# Designing a minibinder for an FBD domain-containing protein

The target is an FBD domain-containing protein from Brassicaceae.

Target sequence: MDYAPLTNSFRSLKRLTVIDGSSQVPGDDVGFVIKAPSLKSLTIANKFSCCYSLVSMPYLVKAYIKLQHGDSKNFKGLLNSAKHVSLCLQPPMDSCPIGIFNQLVSLNLCTCSLDWCRLILRHAPKLRVLRFELKEVRLFPKQNPPLQRCCISSVDVQAQLEQLSSVPQCLISSLETVEWIGYKGTQAEKKVVMYLLENSPQLKTMAIRSLKSTKDSEKLKMLQELSSTQRSSTKCRLSFT

Starting binder sequence: DEEYLIIFGNDENMEEILEELIEETDDEEEKELLKKALELYKEIKKEKKKYYHRINEFTDENGNRKMILVNFPKRKKK

Predicted structure:
Amino acid sequence: MDYAPLTNSFRSLKRLTVIDGSSQVPGDDVGFVIKAPSLKSLTIANKFSCCYSLVSMPYLVKAYIKLQHGDSKNFKGLLNSAKHVSLCLQPPMDSCPIGIFNQLVSLNLCTCSLDWCRLILRHAPKLRVLRFELKEVRLFPKQNPPLQRCCISSVDVQAQLEQLSSVPQCLISSLETVEWIGYKGTQAEKKVVMYLLENSPQLKTMAIRSLKSTKDSEKLKMLQELSSTQRSSTKCRLSFT
Amino acid sequence: DEEYLIIFGNDENMEEILEELIEETDDEEEKELLKKALELYKEIKKEKKKYYHRINEFTDENGNRKMILVNFPKRKKK
Repeated sequence: MDYAPLTNSFRSLKRLTVIDGSSQVPGDDVGFVIKAPSLKSLTIANKFSCCYSLVSMPYLVKAYIKLQHGDSKNFKGLLNSAKHVSLCLQPPMDSCPIGIFNQLVSLNLCTCSLDWCRLILRHAPKLRVLRFELKEVRLFPKQNPPLQRCCISSVDVQAQLEQLSSVPQCLISSLETVEWIGYKGTQAEKKVVMYLLENSPQLKTMAIRSLKSTKDSEKLKMLQELSSTQRSSTKCRLSFT
Repeated sequence: DEEYLIIFGNDENMEEILEELIEETDDEEEKELLKKALELYKEIKKEKKKYYHRINEFTDENGNRKMILVNFPKRKKK
């Protein structure tokens, strides 16, 4: 078996980092299976879908998954034990969540993955920290020009949280901190911030960082719009820089 | 005794990707492993042999086992 030589060497593996910038779309053949049942930390930064398969990781604590073009379905159910998850993914192909996150405390979404917020919040009852980040640095330097977004999708990403039939339980019971790095003030971004301000009674901090290129007059407009929003938390501090 | 594994593909741009990651990484332990991965990649690139999967192992000064795997995609029949 061409793909079997690594199986026993991974029983004690705690950290796995996979970086694959291949410009080729993988074929139907899967490269090999990685068995790491003790894994605590997973980092994947791939341009396309992985050419290898992961199996159950019941002790996973931290996961960072960036798939510039790839389908997230290979990770369905594999991240459920994680306490800290960072995602930069293409928009979901269906309404099924990537997992059920009973242990998730901290979620970081790049802004190109904003619509994952709707799918994840309903399945993350312990979530305390939610961070949105516009990543300005690329891992794949031959892309020209430099990308402001992590994905190449041409579709504007919208979370559409207002379309939920009920407020996710984590907003009601546990969400304490929201941070947005690289806030542009688009309608889609503003709707998410307003929804979180209106529906998160435990919220202590809403910290918004605009782009360095944002003019002071635009920052003032953005702050005025957000400050007029009703807040369900009387203790929430809104900061804008 | 923690074990780390880095897997990277055999891309024409992998040297640039690894160099950028080394500069961006704040975790000194991860940075050192990425530097070793870059050196391994350059070594394998000089070899004329084709590898399907190449793994190197070492133990750091704290006794932690580190593993670096260079992942070469399976050759397809033309």

All structures and outcomes here are computer predictions, and none has been confirmed by experiment.

## 1. Leu5 to Trp

The thing to know about Leu5 to Trp is that it is predicted to weaken the interaction with the target. Leu5, in the binder's first strand, packs against target Phe10, Leu13 and Leu16 while its backbone hydrogen bonds to target Arg15 and Thr17. With Trp, the model finds no reliable placement for the binder, perhaps because the indole is too bulky for this hydrophobic patch. Leu5 stays.

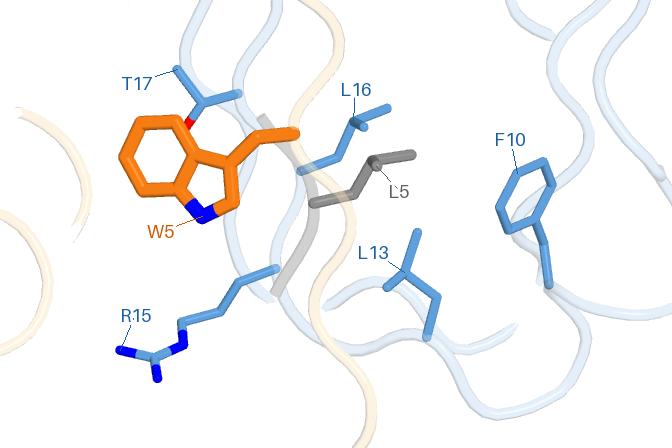
Leu5 to Trp near target Phe10, Leu13 and Leu16, with the old side chain gray, the new one orange and target residues blue. Each close-up shows one of several predicted models, with close polar atoms joined by dashes; the text follows the consensus of the predictions, so the two can differ.

## 2. Phe8 to Arg

Were the binder to take on Phe8 to Arg, the expected result would be weaker binding. Phe8, also in the first strand, rests against target Ile19, whereas the Arg variant has no dependable bound structure. A charge probably suits this nonpolar neighbor poorly, and the substitution is dropped.

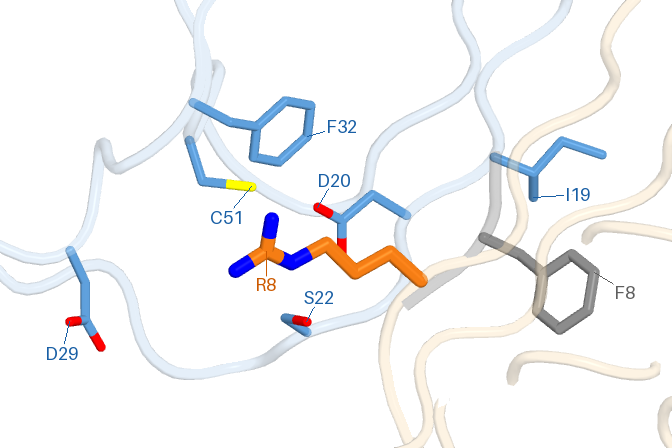
Phe8 to Arg, with target Ile19, Asp20 and Phe32.

## 3. Tyr4 to Asp

Following Tyr4 to Asp, the binder is predicted to bind more weakly. The first-strand Tyr lies against target Arg15. Asp might seem a natural partner for Arg, but the modelled docking becomes uncertain, leaving no contacts to explain why. The parent sequence, meaning the best so far, is unchanged.

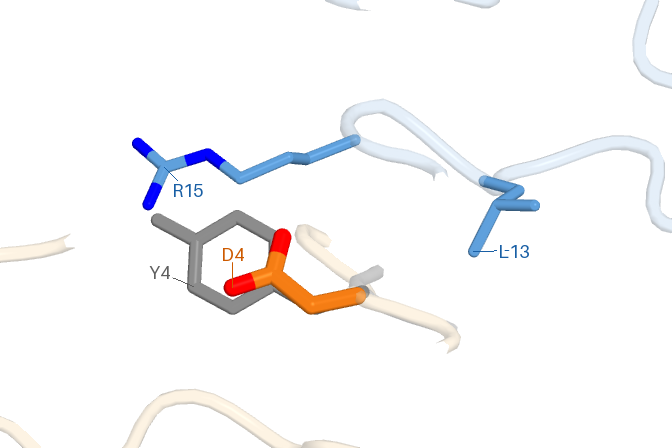
Tyr4 to Asp, with target Leu13 and Arg15.

## 4. Tyr4 to Asn, Leu21 to Lys, Asp27 to Asn and Tyr52 to Asp

Per the model, these substitutions together impair recognition of the target. In the parent sequence, Tyr4 and loop residue Asp27 meet target Arg15 through packing and a salt bridge, respectively. Leu21, in the first helix, touches target Ile19 and Leu139, while loop residue Tyr52 has no lasting contact. The variant cannot be placed with confidence and is discarded, with no single substitution identifiable as the cause.

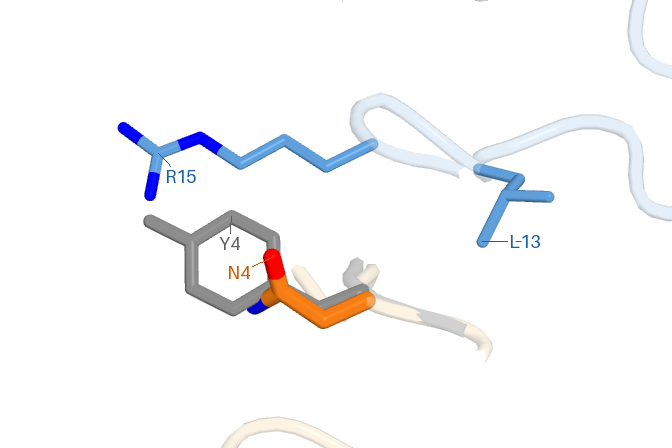
Tyr4 to Asn, with target Leu13 and Arg15.

## 5. Glu29 to Gln

The binder with Glu29 to Gln roughly matches the parent sequence in predicted binding. Neutralizing this second-helix residue removes its salt bridge to target Arg15. The binder also shifts, bringing its Glu20, Leu21 and Glu24 to target Lys66, Ala45 and Tyr64, respectively, which may compensate. Glu29 is retained.

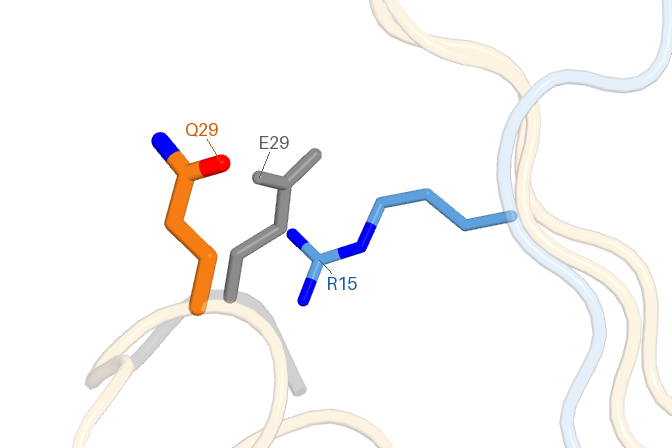
Glu29 to Gln, with target Arg15.

## 6. Asp11 to Ser, Asn13 to Gly, Ile44 to Val and Met67 to Ile

Applied together, these substitutions are predicted to be about neutral for binding. In the loop after the first strand, Ser11 hydrogen bonds to the backbone of target Gly21 where Asp11 used Ser22, and Gly13 gives up a glancing contact with target Lys142. Position 44, in the second helix, stays clear of the target. Ile67, in the third strand, loses Met's packing against target Phe10, while binder Glu16 picks up target Phe140. None of the substitutions is kept.

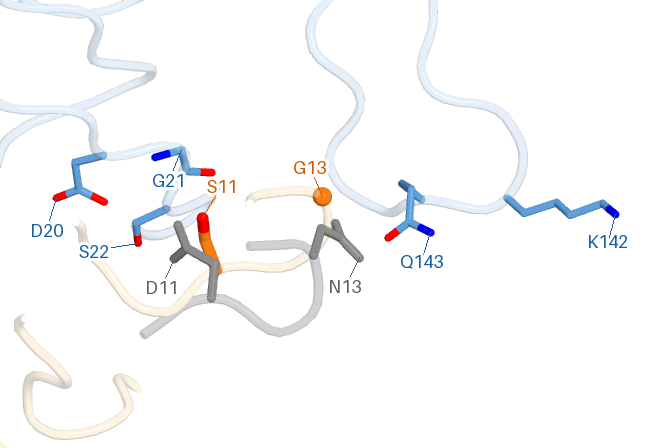
Asp11 to Ser and Asn13 to Gly, with target Gly21, Ser22 and Lys142.

## 7. Leu5 to Asn, Ile6 to Val, Phe8 to Tyr and Met67 to Phe

This combination is predicted to weaken the interaction with the target. In the parent sequence, Leu5 and Met67 both pack against target Phe10, Ile6 grazes target Thr17, and Phe8 meets target Ile19. No trustworthy complex emerges after the changes, so they are dropped. Polar Asn in Leu5's hydrophobic site is a plausible cause, though it is not tested alone.

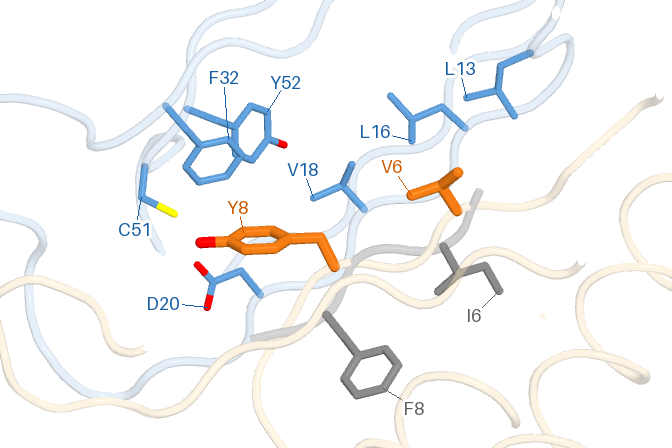
Phe8 to Tyr and Ile6 to Val, with target Leu16, Val18 and Phe32.

## 8. Glu3 to Ile

Were the binder to take on Glu3 to Ile, the predicted result would be improved binding. Like Glu, Ile packs against target Ser12 and Leu13 and makes backbone hydrogen bonds to target Lys14 and Arg15. The binder shifts, forming a salt bridge from its Glu20 to target Lys66 and a hydrogen bond from its Glu24 to target Tyr64. Both also appear in design 5 without a net gain, so the contacts do not fully explain the improvement. This design becomes the parent sequence.

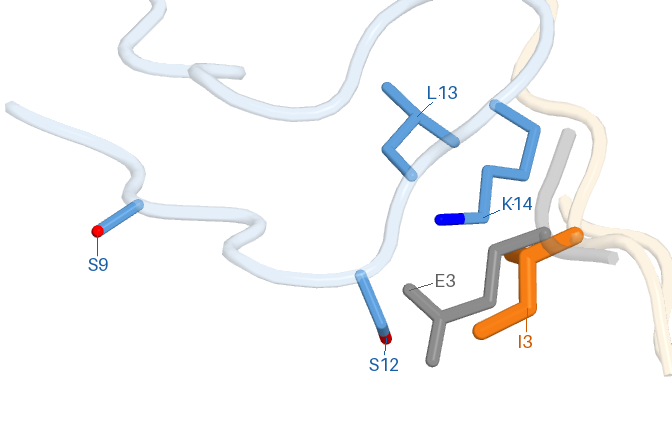
Glu3 to Ile, with target Ser12, Leu13 and Lys14.

## 9. Phe8 to Ile, Gly9 to Gln, Ile17 to Leu and Glu23 to Trp

Following these substitutions, the binder is predicted to bind far more strongly. Gln9 keeps Gly's backbone hydrogen bond to target Ile19, adds one to target Gly21, and packs against target Asp20 and Phe32. Ile8 only brushes target Ile19, as Phe does in the current parent sequence. In the first helix, Leu17 turns a slight contact with that same Ile19 into real packing, and Trp23 grazes target Glu136 where Glu made no steady contact.

The binder shifts again, with its Tyr4, Asn10 and Glu12 gaining contacts to target Thr17, Asp20 and Ser22, respectively. Longer strand pairing and better hydrophobic packing may both help, but the credit cannot be divided. All four substitutions are carried forward.

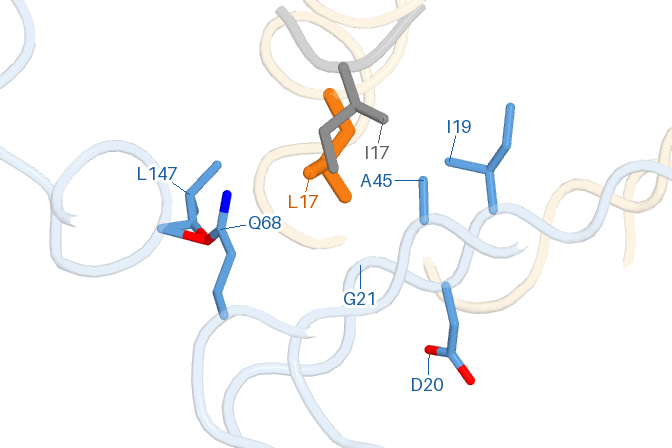
Ile17 to Leu, with target Ile19, Gly21 and Ala45.

## 10. Met14 to Ser

Per the model, Met14 to Ser enhances recognition of the target. This first-helix position trades packing against target Ile19 and Asp20 for a hydrogen bond to the backbone of target Gly21. Binder Tyr4 gains packing against target Leu16 and Thr17, and Ile6 against that Thr17, although Gln9 loses its bond to target Gly21 and Asn10 its contacts with target Asp20 and Ser22. A small polar residue may fit better beside this target loop. Ser14 joins the parent sequence.

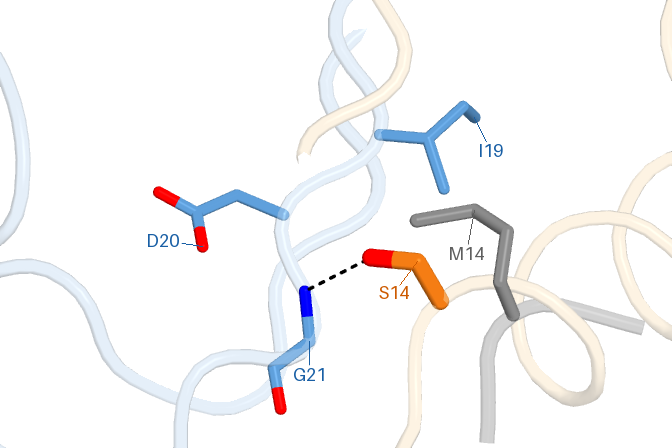
Met14 to Ser, with target Ile19, Asp20 and Gly21.

## 11. Lys74 to Phe

The binder with Lys74 to Phe is expected to bind about as well as the parent sequence. Lys74, in the binder's tail, packs against target Asp2 and makes a backbone hydrogen bond to target Tyr3. Phe holds neither contact, though binder Leu69 now reaches that Tyr3. The substitution is not adopted.

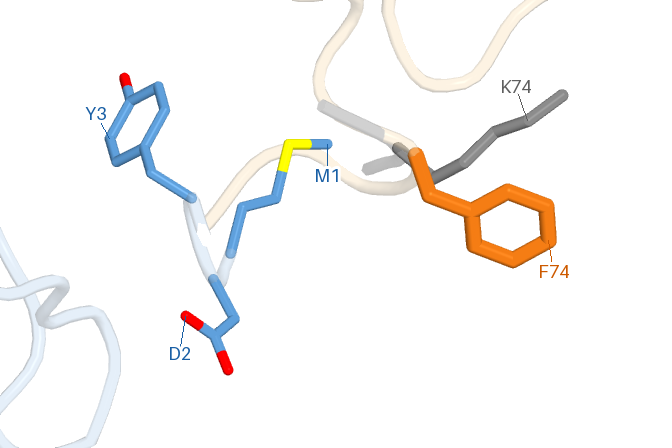
Lys74 to Phe, with target Met1, Asp2 and Tyr3.

## 12. Ile3 to Ser

Applied to this binder, Ile3 to Ser is predicted to be roughly neutral. Ser loses the packing against target Ser12 and Leu13 but preserves the backbone bonds to target Lys14 and Arg15. Elsewhere, binder Leu21 gains target Ile19, and Glu12 loses a backbone bond from target Ser23. Hydrophobic packing at position 3 therefore seems dispensable here, and the advantage in design 8 may have come from removing Glu. Ile3 stays.

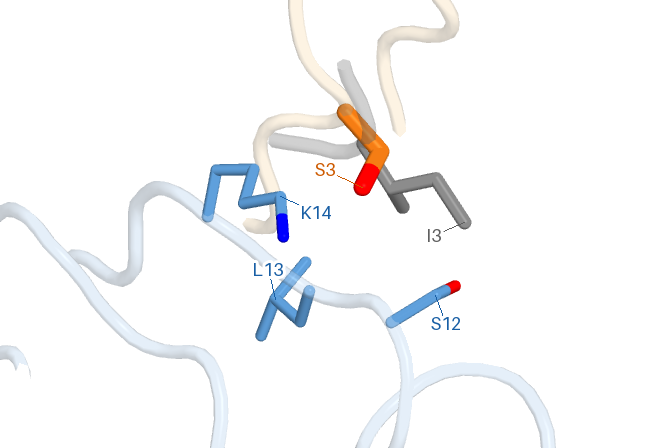
Ile3 to Ser, with target Ser12, Leu13 and Lys14.

## 13. Lys74 to Arg

The thing to know about Lys74 to Arg is that it leaves the predicted interaction about as strong as before. Despite keeping the positive charge, Arg loses the contacts with target Asp2 and Tyr3, while binder Leu69 gains one with target Leu6. Lys74 remains.

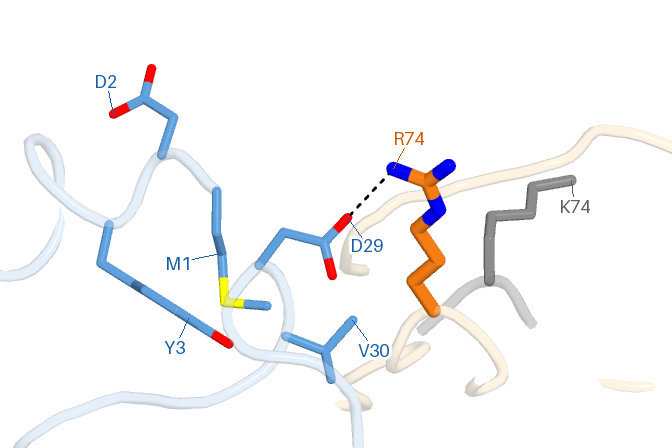
Lys74 to Arg, with target Met1, Asp2 and Tyr3.

## 14. Tyr4 to Asn

Were the binder to take on Tyr4 to Asn, the model would expect little change in binding. Asn still touches target Arg15 but lacks Tyr's packing against target Leu16 and Thr17 and its hydrogen bond to Thr17. The ring is apparently optional in this parent sequence, so the setback in design 3 may reflect Asp's charge or the less robust starting interface. Tyr4 is kept.

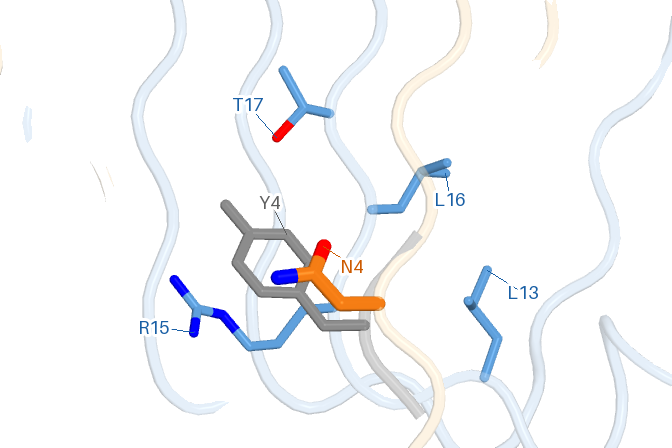
Tyr4 to Asn, with target Arg15, Leu16 and Thr17.

## 15. Lys74 to Leu

Following Lys74 to Leu, the binder is predicted to bind about as strongly as before. Leu, like Phe and Arg, lets go of target Asp2 and Tyr3, suggesting that these tail contacts contribute little. The parent sequence stands.

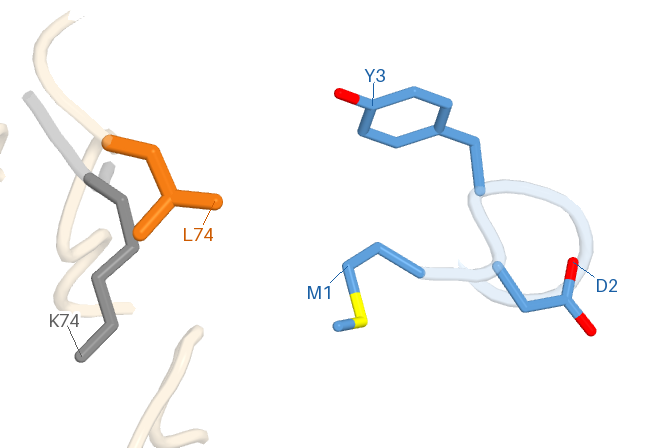
Lys74 to Leu, with target Met1, Asp2 and Tyr3.

## 16. Glu2 to Gln

Per the model, Glu2 to Gln leaves recognition of the target essentially intact. Both side chains pack against target Lys14 at the start of the binder's first strand, so the charge seems unnecessary. Binder Tyr4 loses its packing against target Leu16 and Thr17 at no evident cost. Glu2 is retained.

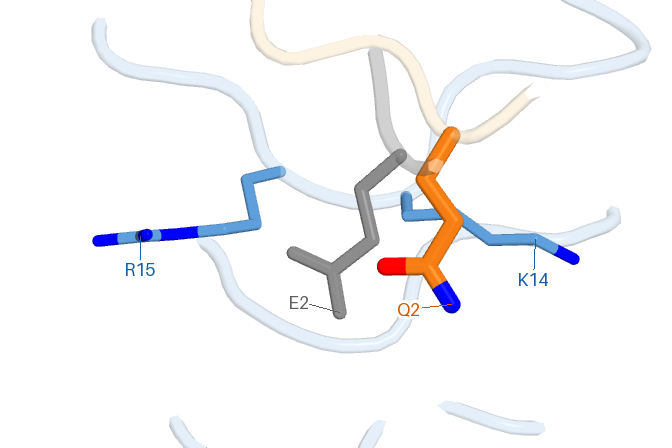
Glu2 to Gln, with target Lys14 and Arg15.

## What the target wants from a binder

Design 10 is the best overall, with a confidently modelled interface and far better predicted binding than the start. It carries Glu3 to Ile, Phe8 to Ile, Gly9 to Gln, Met14 to Ser, Ile17 to Leu and Glu23 to Trp.

Final binder sequence: DEIYLIIIQNDENSEELLEELIWETDDEEEKELLKKALELYKEIKKEKKKYYHRINEFTDENGNRKMILVNFPKRKKK

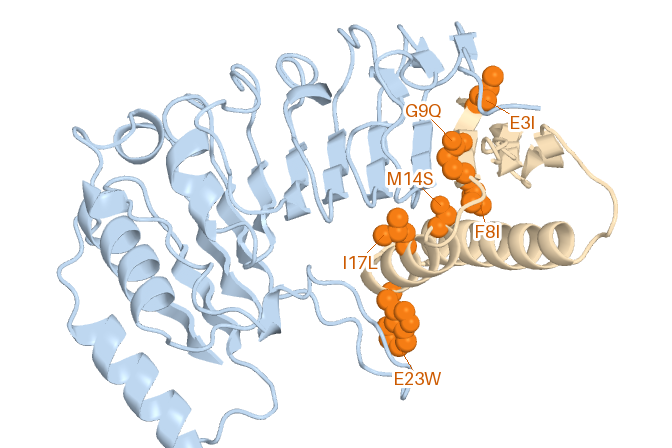
The final complex, with the target pale blue, the binder pale orange and side chains that differ from the start as orange spheres.

The predictions favor a binder strand whose positions 3, 5, 7 and 9 pair through their backbones with target Lys14 through Ile19. Leu5 and Ile7 supply medium-sized hydrophobic side chains for the patch formed by target Phe10, Leu13, Leu16 and Val18. Position 3 does well with uncharged Ile or Ser, and Ile8 and Gln9 belong to the most beneficial combination.

Beyond the strand, the favored design has polar residues at positions 11 to 14, notably a small Ser14, hydrogen bonding to target Gly21 through Ser23. Binder Leu17 and Leu18 cover target Ile19, and Leu21 meets target Thr43 and Tyr64. Acidic Glu20 and Glu24 pair with target Lys66, and Glu30 with target Arg15, although these pairs are not tested individually.

The predictions argue against Trp at position 5, Arg at position 8 and Asp at position 4, at least in the starting binder, and more tentatively against a polar residue at position 5. Positions 2, 29 and 74 tolerate the substitutions tried but gain nothing from them.